Side-chain swaps in a minibinder against a Bacteroidota NUDIX hydrolase

The target, a NUDIX hydrolase from Bacteroidota, has the sequence: MDEIVKAMYSHKVRVRVCGLCFEGASLLMVKHIGLGEKGILWSPPGGGMEFGETAEQCLMREFEEETGLIIEPVEFLFVNEFKNENLHAIELFFSVRRTGGYLKKGNDPELPSHHQLIKAVKFVTFDELKVMPVENKHNVFRKIDDISDVLNMRGYFKFWQ

The starting design is a 90-residue minibinder: GEARQEIIRQMKEKLEAATELSPSGRNQMKQAIEVLEEDPGLSSEELAKLLAKVAGKIVKSAVEFGMLSEKDLELQAEIVQFAVDKLRAL

Structure prediction before any mutation:
């Protein structure tokens, strides 16, 4: 109850960070349950910045939590803003390099195993990403014809629907 | 029990009546209903807490990804609060 009420009445701009981690030509992606059409959304690892942490600290924390990987941010790439009537976020995209850890699906200790919201983490190929329905992947991938295009993106984008 | 099955039925009925929910919002509520169906060993208070926690984390994620409207949030809150209140009254 408290979390739902807080979400309804917390009208603020949120800052999220997302990391693009490649292994060869494959991109690290997280499969989320309960999002998107039919309850599935694939997105790069990332999440909301907490008060008191830098964007890089947030990115490193989220990568370890969601994927088990220890990473180093390499380069800031671009900003994506999304907004609807009451939801507003700024997303900062970085390229990152794996420096340690072992790939392991994140686990929320407050939830039992059968109600976990992260279903999988994996490096996906461009062919796999391309055939994902647009409603089942992060909007940034709707306008990319080649996975390498995302590493060359710079500037300020508004990929929303 | 029988009281819990009635709560599940009423929650499903409210979900069906909430025709303005987006497909994403509807799927999230189906996932929240699974808490009531898949955790029969919990007390009613434990189940109410789990339901609120699962629904809250789904909603938080959806907000972070921009996948909920204000209408979705309102309808989802009503459905979840109904079930939580009923469970705590048992």

The site combines target loops around Gly34 to Lys38 and Asp108 to Leu117 with strands bearing Arg14, Arg16, His32 and Leu41. The binder meets it mainly through helices 2 and 3. All structures and outcomes here are computed predictions, not measurements. Each round is compared with the baseline, the best design up to that point.

Round 1 combines D39R, E64P and L73M, and the prediction is worse binding. In the baseline, the binder's loop residue Asp39 hydrogen-bonds to target His114 and His115, the Glu64 backbone bonds to target Arg16, and Leu73 in helix 4 is peripheral. The variant cannot be placed reliably. Proline may distort helix 3, or arginine may suit the histidines poorly.

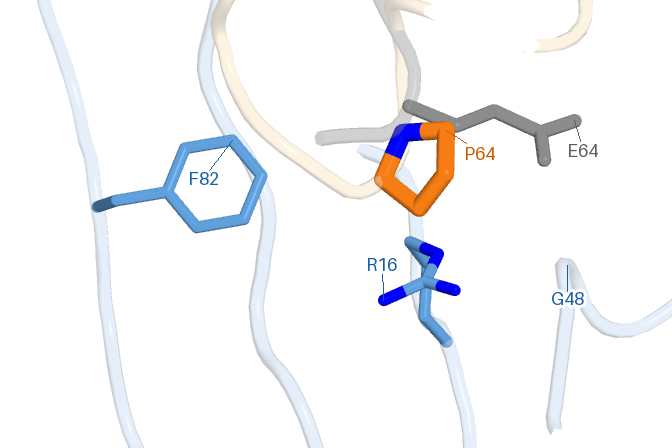
E64P overlaid on the earlier pose, with the old side chain gray, the new one orange, and target Arg16, Gly48 and Phe82 blue. In every panel, a dashed line is a polar contact in that particular model; only those that persist from model to model count as bonds in the text.

Round 2 sets E64D and L73I against the baseline, and they are computed to be about equivalent. Binder Asp64 trades the backbone bond for packing against target Arg16 and a salt bridge with Arg14, while Ile73 rests on target Met8. These changes may offset one another, and the starting design stays.

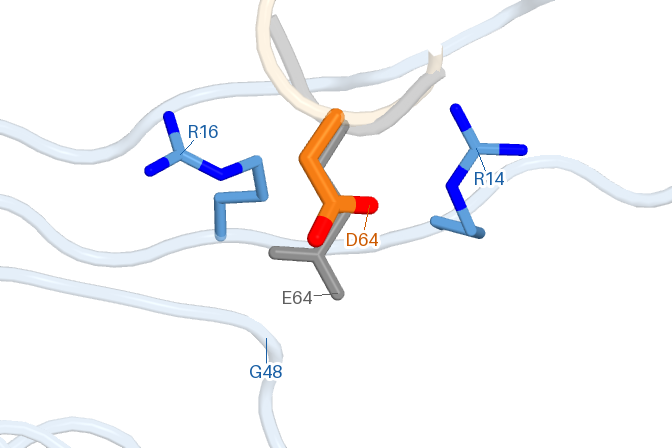
E64D beside target Arg14, Arg16 and Gly48.

When introduced in round 3, D39Y and S61V are predicted to impair binding. Binder Ser61, in helix 3, only grazes target Leu35 and Leu117, and the variant has no dependable pose. Tyrosine may fail to replace the bonds of Asp39 to the target histidines, or branched valine may sit poorly in the helix. Neither is kept.

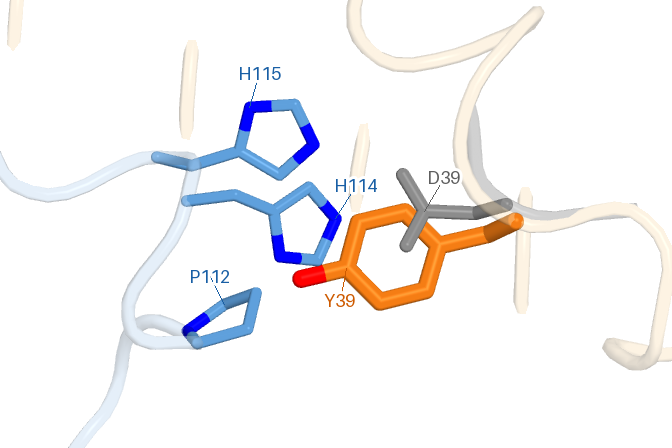
D39Y overlaid on the earlier pose, near target Pro112, His114 and His115.

In round 4, S24T and S61K are an improvement in predicted binding and enter the baseline. Both serines make only glancing contact. Now Thr24 in helix 2 hydrogen-bonds to the backbone of target Gly36, and Lys61 reaches target Leu35, plausibly using the hydrocarbon part of its long side chain. Either could supply the gain.

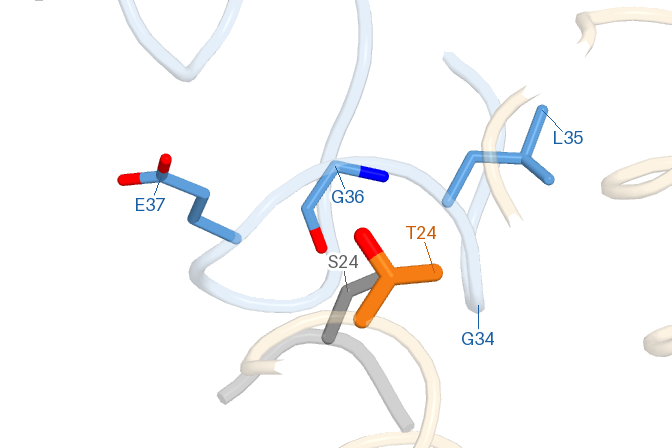
S24T beside target Gly34, Leu35, Gly36 and Glu37.

For K57L and F65Q, in round 5, the computed verdict is far worse. In helix 3 of the baseline, Lys57 forms salt bridges with target Asp108 and Glu110, while Phe65 nestles among target Arg16, Leu35, Leu41 and Ser43. Removing both the charge and the ring probably explains why no convincing complex emerges.

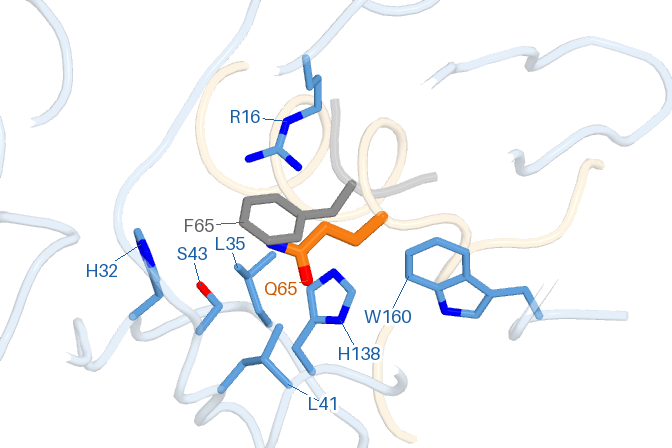
F65Q among target Arg16, His32, Leu35, Leu41 and Ser43.

Round 6 compares V54F and G66T with the baseline, and the pair is predicted to bind better. In helix 3, Val54 contacts target His115, whereas the larger Phe54 also covers Leu111 and Leu117. In the following loop, Thr66 turns glycine's faint contact into a hydrogen bond to target Arg14 and packing against Phe82, Lys83, Asn84 and Leu87. The binder backbone at Val63 and Glu64 also gains bonds to target Arg14. Both swaps appear to fill unused space, and both carry forward.

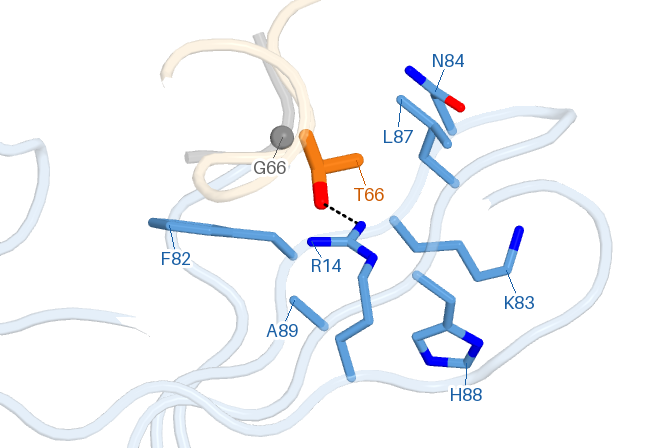
G66T with target Arg14, Phe82, Lys83, Asn84 and Leu87.

Introduced in round 7, P23N, Q31E and S69T improve modelled binding and are retained. In helix 2, Asn23 keeps proline's contact with target Glu37 and adds a hydrogen bond that proline cannot donate. Glu31 lies against target Ile33 as glutamine does, and binder loop position 69 loses a marginal contact with target Asn84. The new bond is a plausible cause, though it is not tested alone.

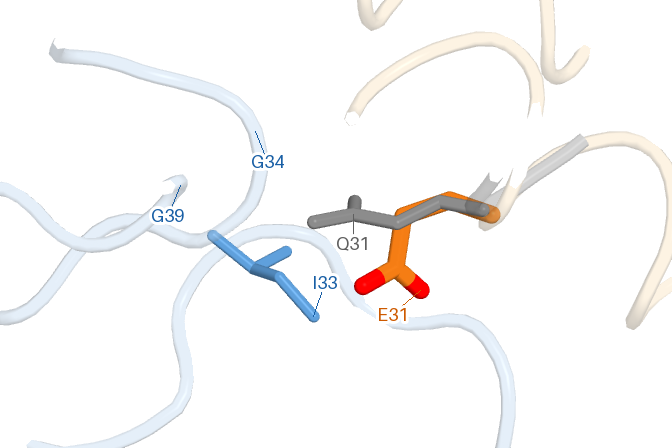
Q31E beside target Ile33, Gly34 and Gly39.

In round 8, L50F, M67E and E74A are a large step backward in predicted binding. In the baseline, Leu50 in helix 3 rests on target Pro112, loop residue Met67 lies against target Leu35 and Leu41, and Glu74 in helix 4 is peripheral. The variant's placement is uncertain, but a charge beside leucines could be costly, as could a bulky ring against the proline.

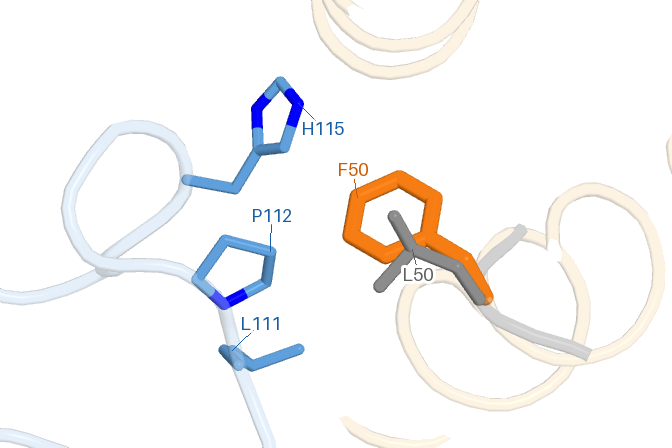
L50F overlaid on the earlier pose, near target Leu111, Pro112 and His115.

Round 9 brings D39P, L50F and K57Y, and the prediction is far worse binding, with no reliable pose. Proline cannot reproduce aspartate's side-chain hydrogen bonding near the target histidines, and tyrosine cannot form salt bridges with target Asp108 and Glu110. Since L50F again has company, its own effect remains unknown.

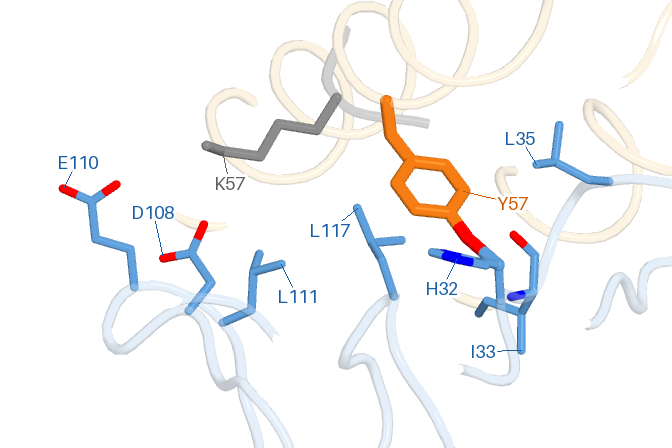
K57Y near target Asp108, Glu110, Leu111 and Leu117.

Round 10 sets N27R and L50G against the baseline, and they are computed to be far worse. Binder Asn27, in helix 2, bonds to the backbone of target Glu37 and touches Gly39. The variant finds no clear placement. Arginine may be too long for that close approach, while glycine removes the side chain covering target Pro112 and may loosen helix 3.

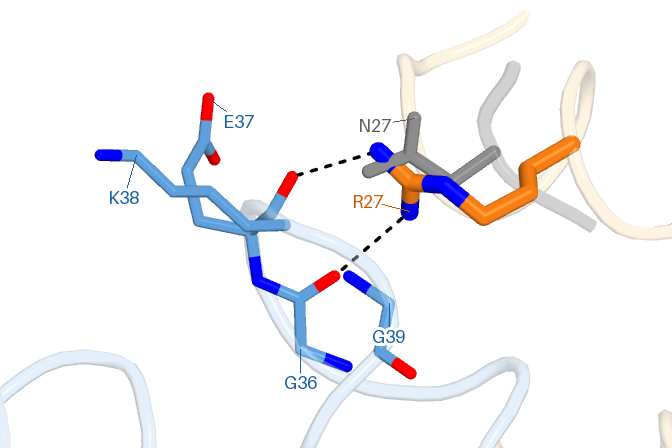
N27R beside target Gly36, Glu37, Lys38 and Gly39.

When introduced in round 11, E34G, I58E and V59A are expected to impair binding severely. Binder position 34, in helix 2, remains marginal. In helix 3, Glu58 keeps isoleucine's contact with target Leu117 but not with Gly34, and Ala59 loses valine's contact with target Met1. Lost packing and a carboxylate against leucine are likely costs.

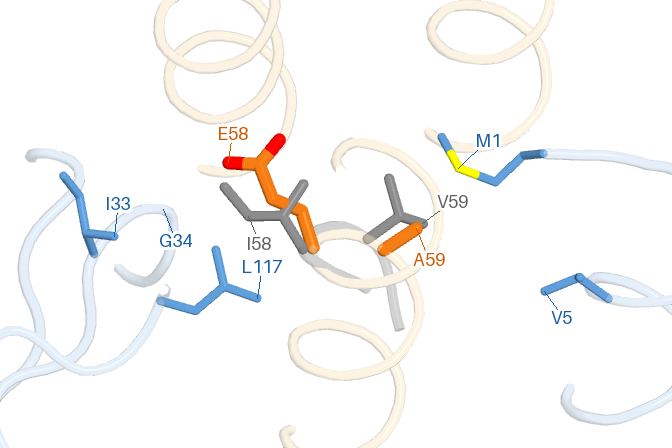
I58E and V59A with target Met1, Val5, Ile33, Gly34 and Leu117.

In round 12, E34K and A62G are a step forward in predicted binding and join the baseline. Binder position 34 only brushes target His115 before and after, as position 62 in helix 3 does target Leu35, so direct contacts do not explain the gain. Elsewhere, binder Thr24 and Phe65 gain packing against target Leu35 and His32 respectively, Asn27 bonds to the backbone of target Gly36, and Lys61 loses a salt bridge to target Glu66. The smaller glycine may let the interface resettle.

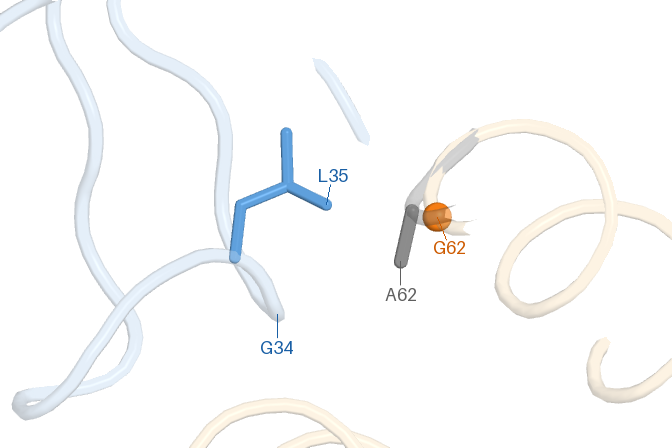
A62G beside target Gly34 and Leu35.

For Q28L, L50Y and F65E, in round 13, the computed verdict is far worse, and no trustworthy pose results. Leucine lacks the amide with which Gln28, in helix 2, can bond to the backbone of target Gly34. Tyrosine adds bulk at target Pro112, and glutamate puts charge where Phe65 meets target Leu35 and Leu41. Any of these could contribute.

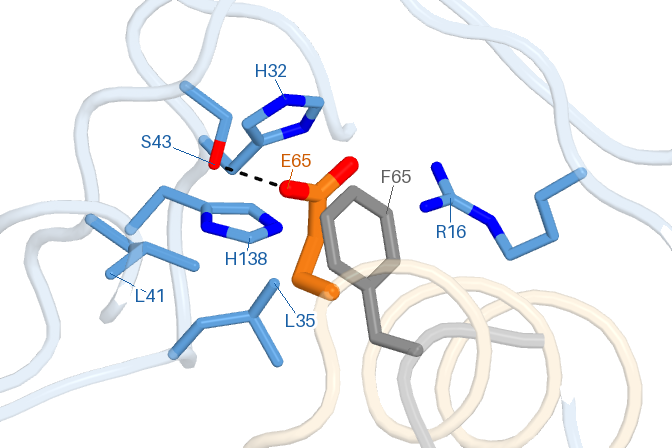
F65E among target Arg16, His32, Leu35, Leu41 and Ser43.

Round 14 compares N23W, A52Y and F54I with the baseline, and predicted binding is worse. Binder Trp23 touches target Glu135 as well as Glu37, and position 52 in helix 3 still makes no lasting contact. Ile54 keeps target His115 but loses Leu111 and Leu117, suggesting that the ring's reach matters. However, binder Asn27 also loses its bond to target Glu37, and binder Glu38 its contact with target His115.

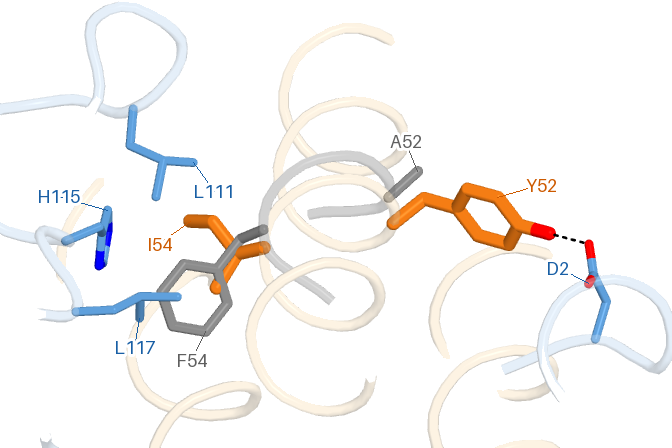
F54I and A52Y with target Asp2, Leu111, His115 and Leu117.

In round 15, T24A, V63W and L68F are a large step backward in modelled binding. Binder Ala24 lacks threonine's hydroxyl and loses the bond to target Gly36. Trp63, in helix 3, meets target Arg14 instead of Leu87. In the binder loop, Phe68 loses leucine's backbone bond to target Asn84, and Thr66 leaves target Lys83, perhaps displaced by the added bulk. Lys61 regains its salt bridge to target Glu66, evidently without compensating.

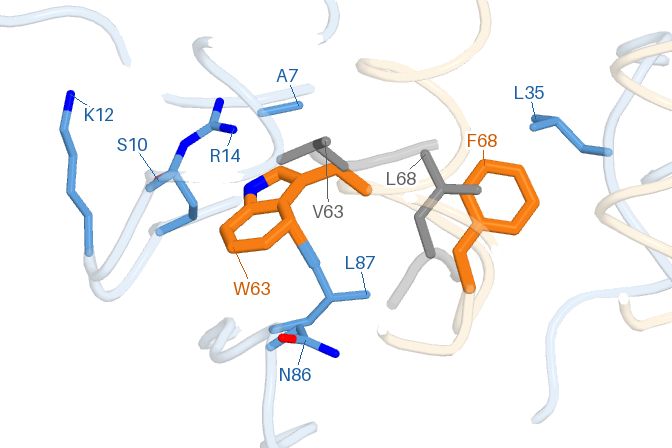
V63W and L68F near target Arg14, Leu35, Asn86 and Leu87.

The best design in the series comes from round 12 and is predicted to bind far better than the start, with a confidently modelled interface. It carries P23N, S24T, Q31E, E34K, V54F, S61K, A62G, G66T and S69T.

Its sequence is: GEARQEIIRQMKEKLEAATELSNTGRNQMKEAIKVLEEDPGLSSEELAKLLAKFAGKIVKKGVEFTMLTEKDLELQAEIVQFAVDKLRAL

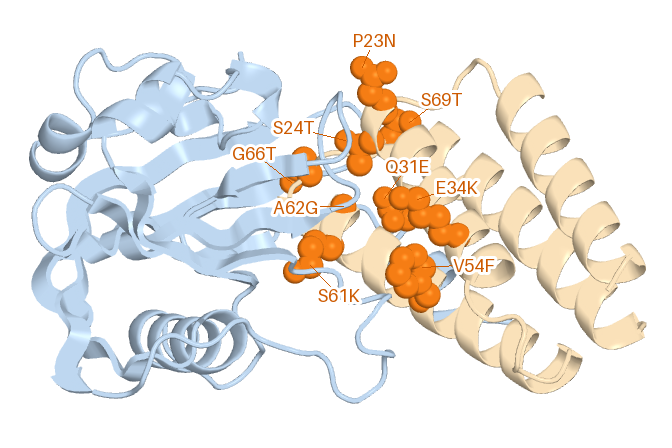
The final complex, with the target pale blue, the binder pale orange and side chains that differ from the start as orange spheres.

Because every round groups its swaps, the preferences of single positions remain inferences. Along binder helix 3 and the following loop, the predictions favor aromatic rings at 54 and 65, nonpolar side chains at 50, 58 and 67, and lysine at 57 facing target Asp108 and Glu110. They also favor a long side chain at 61, a small residue at 62 and threonine at 66. Along helix 2, they favor compact hydrogen-bonding residues at 23, 24, 27 and 28 for the target loop from Gly34 to Glu37, followed by Asp39 for the target histidines. They disfavor acids in place of binder Ile58, Phe65 or Met67, loss of the charge at 57, proline at 64, glycine or rings at 50, and extra bulk at 63 and 68.